Q: What surface of the target does the binder cover?

A: A mostly helical patch, with an adjoining loop, on an XRE-family helix-turn-helix transcriptional regulator from an unclassified Butyrivibrio. The structures and outcomes here all reflect how a predictive model sees the interface, and none is a laboratory measurement.

Q: These are the sequences.

Target: MNITEEIGNRVRFYRKEKNLSQEELALQSDLHPSYIGQLERGVKTPSVNTIYKITKTLDISMSDFMKNIETIDTAEDSYAMKSYLLIEQETAHDQRAIFEIVEKILSMRPKKPNQ

Starting minibinder: SYSFYANATPEQRAELREKFGDEIVGDLANGMDDDQQEDAVEEKLGPEALELFDEARDRNHDEYKAARAQ

Structure prediction before any mutation:
């Protein structure tokens, strides 16, 4: 995953945390809905000024938004986040099927004592 | 929030059905989030249809802002 894709993923993540549609984010940031969509899909790399507009709307500092972005191509990327991004693209029906498979796999392992 | 589909007239909904098909219009009506709508349009109709979808929502966005500025 490259930096452009990660920036887009973070915009989408924080937008959904604020319960904003792409249209609402676009309106509040003085951008177009198509631009927000293209940015979130990793099709366009925003300028620093554009990132500032978006993060201000999302009430997150530029520093927090960009935290650890230089390490996205390392083996330290969270498999939990990677798994979330893969599963999110599926239908609710398929998400349930995937969850049941994961739950079965985890039940076959020794149970951790802190559960 | 502002929704293009929720404010569409019967004539506009008929136009959307003609351009995007009944299945996509049904998906749009089911309260999908904007990014889910994008994925549905691109998956079922291809990237060219997504461009048309983007043009429609940008046009509605501009109209909404123009009405508010008065």
């Amino acid at each position: 995953m490259n930096i452009t894709e990660e920036i887009g993923n973070r915009v989408r993540f924080y937008r959904k945390e604020k319960n904003l549609s792409q249209e609402e984010l676009a309106l509040q940031s003085d951008l177009h809905p198509s631009y927000i969509g293209q940015l979130e899909r990793g099709v366009k790399t925003p300028s620093v000024n554009t990132i500032y507009k978006i993060t201000k709307t999302l009430d997150i500092s530029m520093s927090d938004f960009m935290k650890n972005i230089e390490t996205i191509d390392t083996a330290e990327d969270s498999y939990a986040m990677k798994s979330y991004l893969l599963i999110e693209q599926e239908t609710a029906h398929d998400q349930r099927a995937i969850f049941e498979i994961v739950e079965k796999i985890l039940s076959m392992r020794p149970k951790k004592p802190n559960q | 929030s502002y929704s293009f589909y929720a404010n569409a007239t019967p004539e506009q909904r008929a136009e959307l059905r003609e351009k995007f098909g009944d299945e996509i219009v049904g998906d749009l009506a089911n309260g999908m989030d904007d990014d889910q709508q994008e994925d549905a349009v691109e998956e079922k109709l291809g990237p060219e249809a997504l461009e048309l979808f983007d043009e429609a929502r940008d046009r509605n966005h501009d109209e909404y802002k123009a009405a508010r500025a008065q």

Each round edits the parent, the best design so far. The first takes binder aspartate 34 to glutamine. What happens?

A: Asp34 rests against target Ser21 and Gln22 and hydrogen-bonds to the backbone of Gln22 and Glu23, close to Glu23's like charge. The edit is expected to reduce affinity, so the parent stays. The variant cannot be placed reliably; losing those backbone bonds may cost more than removing the repulsion gains here.

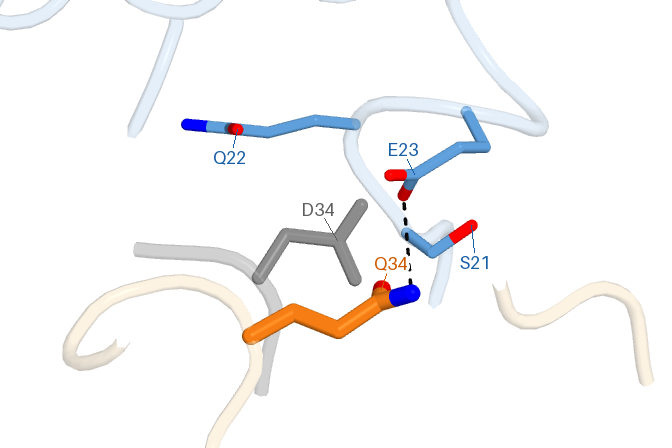
Aspartate 34 to glutamine beside target Ser21, Gln22 and Glu23, with the old side chain gray, the new one orange and target residues blue. Here and below, any dashes link polar atoms that lie close in one sampled model; only those that persist from model to model count as bonds in the text.

Q: What about binder histidine 61 to valine?

A: His61 lies against target Ala26, Leu27, His32 and Pro33 and hydrogen-bonds to the Leu31 backbone. A large drop in affinity is expected, and the edit is discarded. No dependable binding position emerges. Short, branched valine probably cannot span this largely nonpolar patch as a ring does.

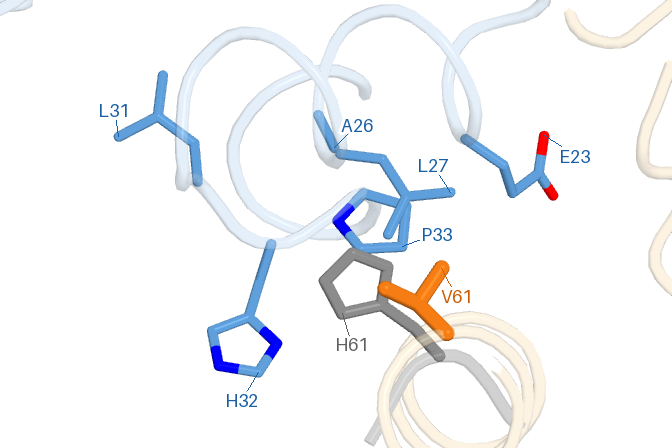
Histidine 61 to valine near target Ala26, Leu27, His32 and Pro33.

Q: Next come binder aspartate 34 to glutamine, glutamate 38 to aspartate and histidine 61 to phenylalanine, together.

A: Asp34 and His61 sit as before, and Glu38, in the binder's third helix, forms salt bridges with target Arg12 and Arg41. The combination is expected to enhance affinity and becomes the parent.

Gln34 meets target Gln22 and Pro33, hydrogen-bonding to the Pro33 backbone. Asp38 only grazes Arg41, and Phe61 covers Ala26, Leu27, Leu31, His32 and Pro33. Binder Asp35 loses its salt bridges to target Arg15 and Lys16. Phenylalanine plausibly suits the nonpolar patch, but this round cannot credit any single edit.

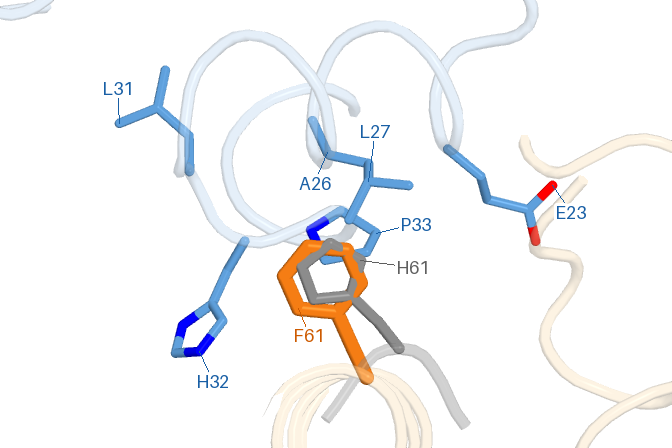
Histidine 61 to phenylalanine near target Ala26, Leu27, Leu31, His32 and Pro33.

Q: And binder aspartate 35 to glutamate?

A: Asp35 pairs with target Arg12 and hydrogen-bonds to Gln22, near the like-charged Glu40. Expected affinity is essentially unchanged, so aspartate stays. Glu35 forms salt bridges with Arg12, Arg15 and Lys16, but keeps only the backbone hydrogen bond to Gln22. This basic region seems to accept either acid.

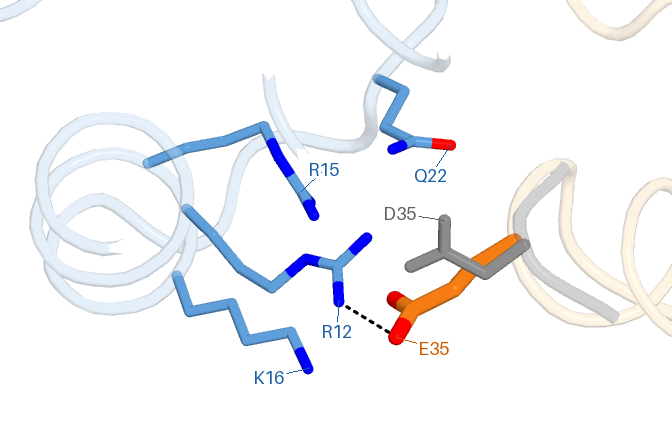
Aspartate 35 to glutamate with target Arg12, Arg15, Lys16 and Gln22.

Q: How does binder aspartate 62 to serine fare?

A: Asp62, in the fourth helix, touches and hydrogen-bonds to target His32. Serine is expected to reduce affinity sharply and is not kept. The complex becomes uncertain, perhaps because a short, neutral hydroxyl cannot replace the carboxylate as the histidine's partner.

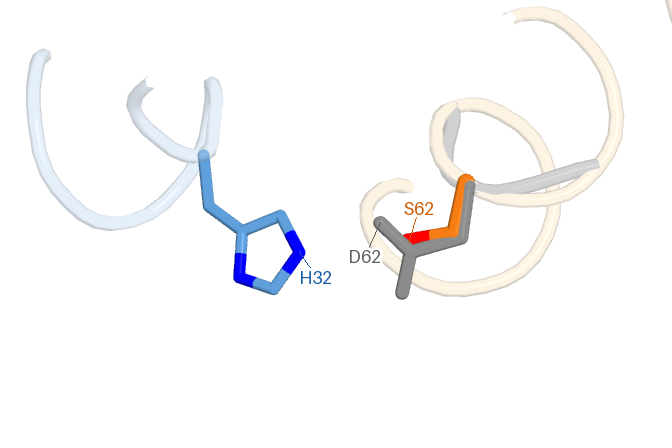
Aspartate 62 to serine by target His32, with the variant overlaid on the parent's pose.

Q: What of binder serine 3 to valine, aspartate 58 to glutamate and phenylalanine 61 to tyrosine?

A: Ser3, in the opening loop, brushes target Glu23. Asp58 touches His32 and hydrogen-bonds to the side chain and backbone of target Ser34, while Phe61 covers the nonpolar patch. Together the edits are expected to reduce affinity greatly, and none is retained. The binder has no reliable placement. A longer acid or an added hydroxyl might disturb a close fit, but their effects cannot be separated.

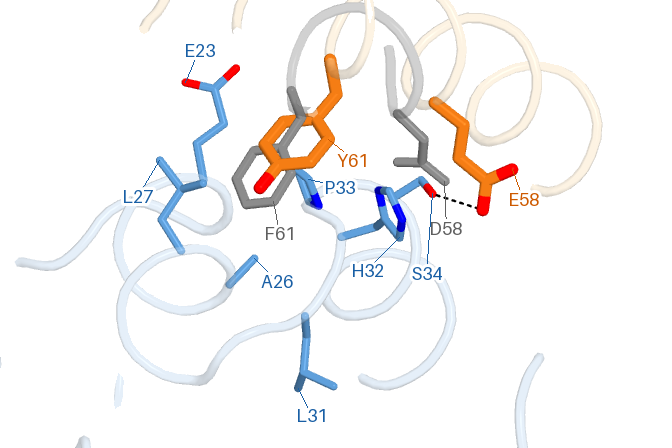
Phenylalanine 61 to tyrosine and aspartate 58 to glutamate near target Leu27, His32, Pro33 and Ser34.

Q: Now binder arginine 57 to lysine.

A: Arg57 leans on target Pro33. Expected affinity falls steeply, so arginine remains. Lys57 makes no lasting contact with the target, although binder Gln34 gains a hydrogen bond to Gln22 and Asp35 regains Arg15 and Lys16. Charge alone seems insufficient; arginine's reach and flat tip may fit the proline better.

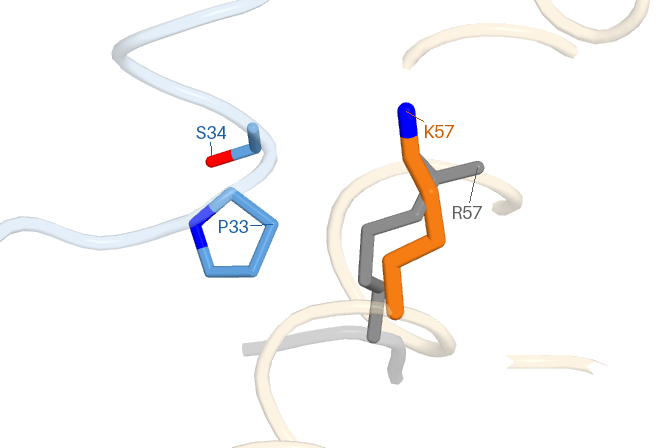
Arginine 57 to lysine beside target Pro33 and Ser34.

Q: And binder arginine 68 to lysine?

A: Arg68, near the end of the fourth helix, has no persistent target contact. This edit is expected to enhance affinity, and it carries forward. Lys68 also stays clear of the target. Binder Asp35 gains a salt bridge with target Arg41, but the contacts do not show how so distant an edit would cause that.

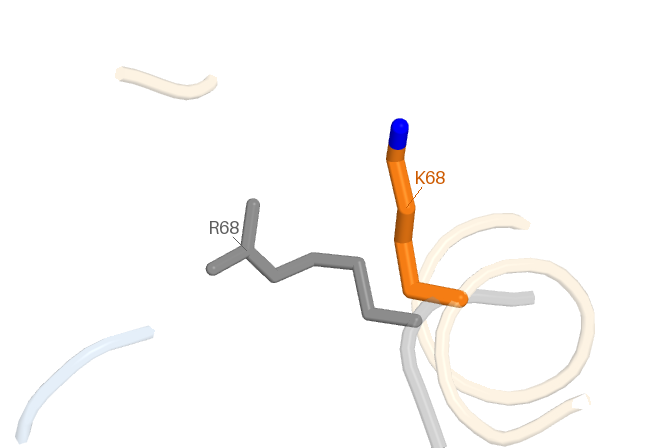
Arginine 68 to lysine, with the earlier binder overlaid on the variant's pose and no target residue near enough to draw.

Q: What follows from binder tyrosine 2 to glycine, glutamine 34 to valine and lysine 65 to phenylalanine?

A: Tyr2 touches target Glu23, and Gln34 holds Gln22 and Pro33. Lys65 lies along target Leu27 and pairs with Asp30. A severe loss of affinity is expected, leaving the parent in place. No trustworthy arrangement is found. The edits remove a ring, a hydrogen-bonding amide and a positive charge, any of which could matter.

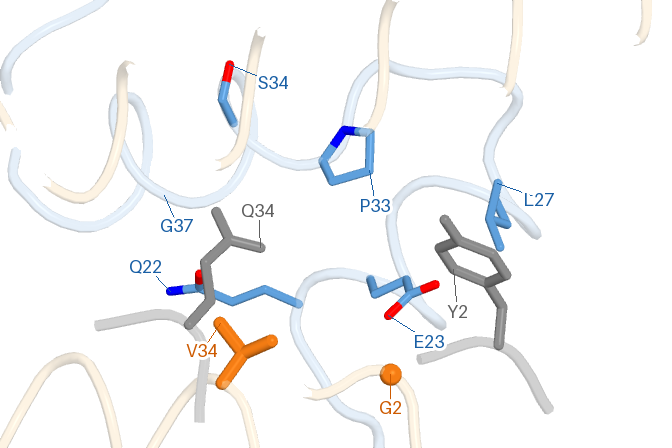
Glutamine 34 to valine and tyrosine 2 to glycine near target Gln22, Glu23, Leu27 and Pro33.

Q: How about binder phenylalanine 61 to leucine?

A: In this parent, Phe61 contacts target Ala26, Leu27, His32 and Pro33. Leucine is expected to reduce affinity and is set aside. It keeps Leu27 and Pro33 but loses Ala26 and His32, while binder Arg57 picks up a salt bridge with target Glu23. Being nonpolar is apparently not enough without a ring's breadth.

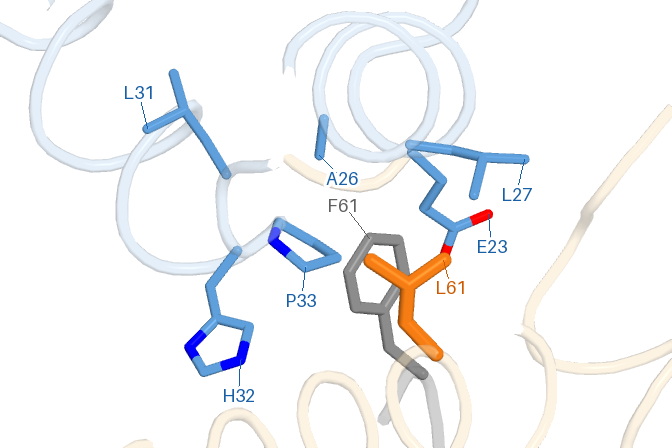
Phenylalanine 61 to leucine near target Ala26, Leu27, His32 and Pro33.

Q: And binder phenylalanine 61 to tryptophan?

A: Phe61 starts from the same contacts. Here the expected reduction in affinity is large, so phenylalanine stays. The variant's position on the target is unresolved. The double ring may be too bulky, which, with valine and leucine, suggests a site sized for a single ring.

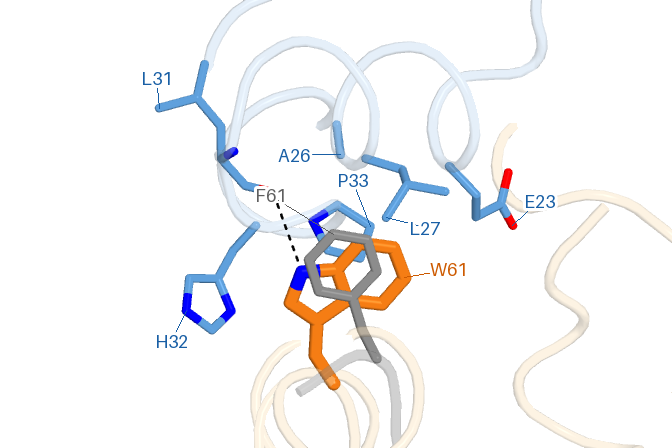
Phenylalanine 61 to tryptophan near target Ala26, Leu27, His32 and Pro33.

Q: What does binder tyrosine 64 to methionine do?

A: Tyr64, a helical turn beyond Phe61, rests on target Leu27. The edit is expected to reduce affinity substantially and is dropped. Its contacts cannot be read with confidence. Flexible methionine may cover the leucine, or support the binder's own helix, less well than a rigid ring.

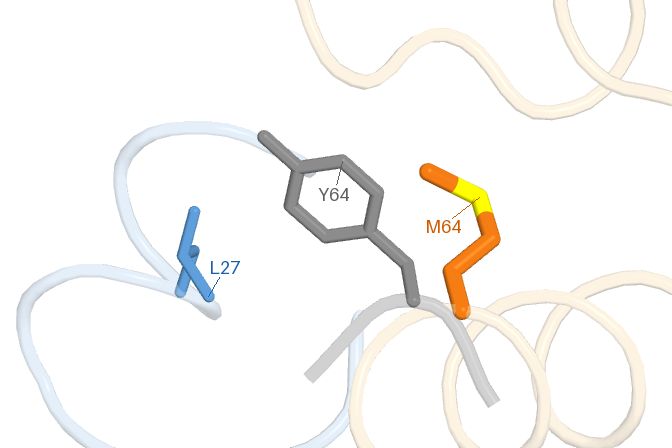
Tyrosine 64 to methionine beside target Leu27.

Q: Next is binder glutamine 34 to tyrosine.

A: Gln34 sits against target Gln22 and Pro33, bonded to the proline's backbone. Much lower affinity is expected, and the parent stands. No clear docking arrangement appears. A large, stiff ring probably cannot reproduce the amide's hydrogen bond in that space.

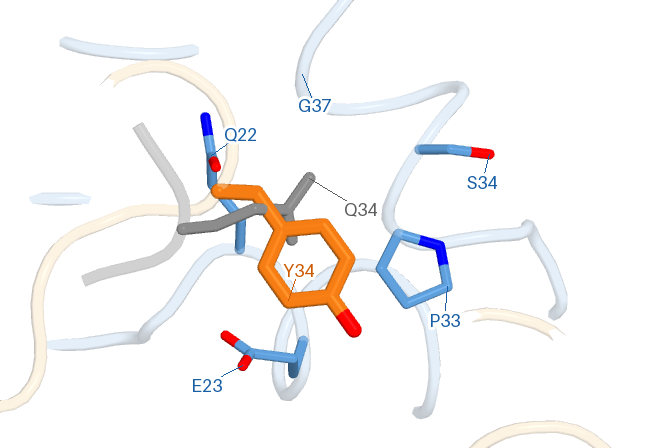
Glutamine 34 to tyrosine near target Gln22, Pro33 and Ser34.

Q: What about binder glutamine 34 to aspartate, the starting residue?

A: Gln34 again begins on target Gln22 and Pro33. The reversal is expected to reduce affinity heavily, so glutamine is retained.

Asp34 returns to target Ser21 and the Gln22 backbone, giving up Pro33 and approaching the negative Glu23. Binder Asp35 loses its bonds to Gln22 and Arg41, and binder Phe4 its backbone bond to Glu23. New links elsewhere, including binder Asp54 to target Arg41, do not appear to compensate. Since the first round favors aspartate, the preference here seems to depend on the surrounding binder residues.

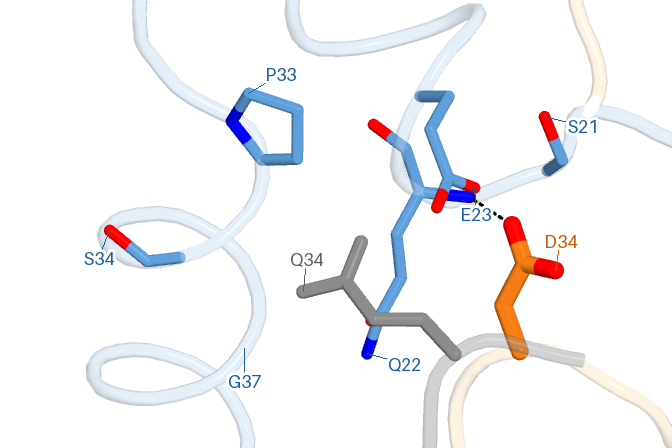
Glutamine 34 to aspartate near target Ser21, Gln22, Glu23 and Pro33.

Q: And binder glutamine 34 to histidine, glutamine 37 to glycine and aspartate 54 to serine?

A: Gln34 holds its Pro33 bond, Gln37 skims target Glu23, and Asp54 touches target Ser34. Expected affinity drops a long way, and all these edits are discarded. The modelled complex is unreliable. Histidine may miss the backbone bond and glycine may loosen the helix, but no edit is isolated.

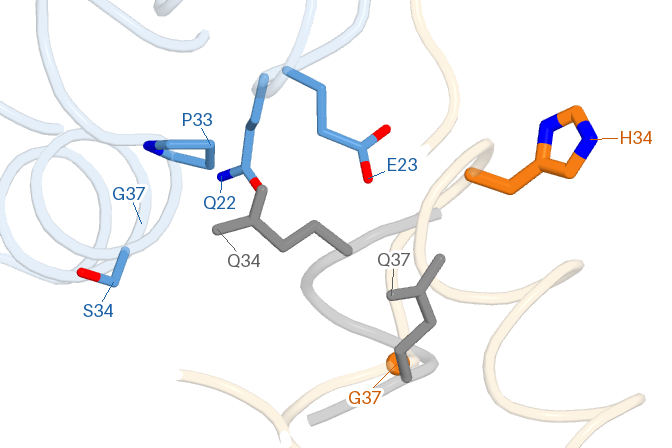
Glutamine 34 to histidine and glutamine 37 to glycine near target Gln22, Glu23 and Pro33, with the variant overlaid on the parent's pose.

Q: What about binder glutamine 34 to glutamate, aspartate 58 to glutamate and phenylalanine 61 to alanine?

A: All the original residues border the target's His32 to Ser34 stretch: Gln34 bonds to Pro33, Asp58 bonds to Ser34, and Phe61 covers His32 and Pro33. The set is expected to reduce affinity drastically and is not adopted. No convincing fit emerges. Glutamate cannot normally donate Gln34's hydrogen bond, and alanine removes the ring, though the blame cannot be divided.

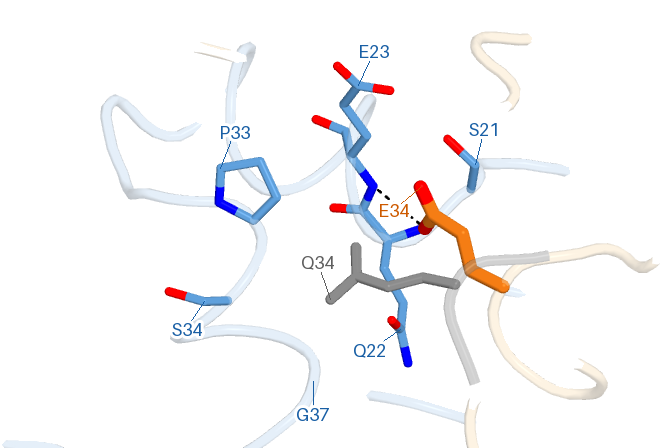
Glutamine 34 to glutamate near target Gln22, Glu23 and Pro33.

Q: And binder asparagine 60 to histidine?

A: Asn60, in the fourth helix, makes no sustained target contact. Histidine is expected to enhance affinity, and the variant becomes the parent. His60 has no regular partner on the target either, so the contacts leave the gain unexplained.

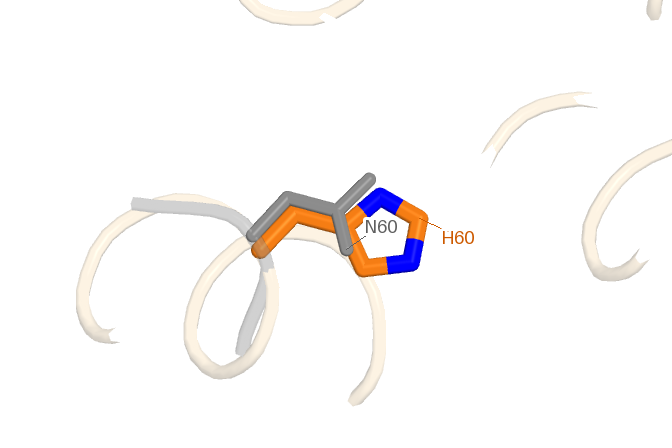
Asparagine 60 to histidine, with no target residue near enough to draw.

Q: Which design comes out best overall?

A: The one from that round, carrying Gln34, Asp38, His60, Phe61 and Lys68. Its interface is predicted with confidence, and its expected affinity is far above the starting design's.

Its sequence is: SYSFYANATPEQRAELREKFGDEIVGDLANGMDQDQQDDAVEEKLGPEALELFDEARDRHFDEYKAAKAQ

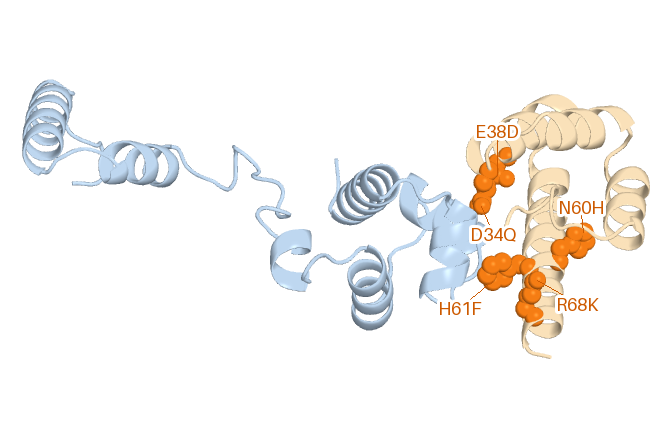
The whole final complex, with the target pale blue, the binder pale orange and side chains that differ from the start as orange spheres.

Q: So what does this target want from a binder?

A: The predictions favor a single aromatic ring at binder position 61, with phenylalanine covering target Ala26, Leu27, Leu31, His32 and Pro33. Around it they favor Asp62 bonding to target His32 and Arg57 lying on Pro33 and pairing with Glu23. Tyr64 is also preferred, although its Leu27 contact is absent from the final model. Binder Asp58 on target Ser34, Lys65 on Leu27 and Asp30, and the opening loop on Glu23 and Glu24 contribute contacts, but none is tested alone.

In the third helix, the predictions favor glutamine at 34, given the accompanying edits, to bond with the target's Pro33 backbone. Acids at binder 35 and 38 meet the target's arginines, and either acid serves at 35. His60 and Lys68 are favored without an evident interface role.

They argue against valine, leucine or tryptophan at 61, tyrosine or a return to aspartate at 34, lysine at 57, serine at 62 and methionine at 64. Added salt bridges alone do not reliably raise predicted affinity; a close fit around target His32 and Pro33 appears to matter more.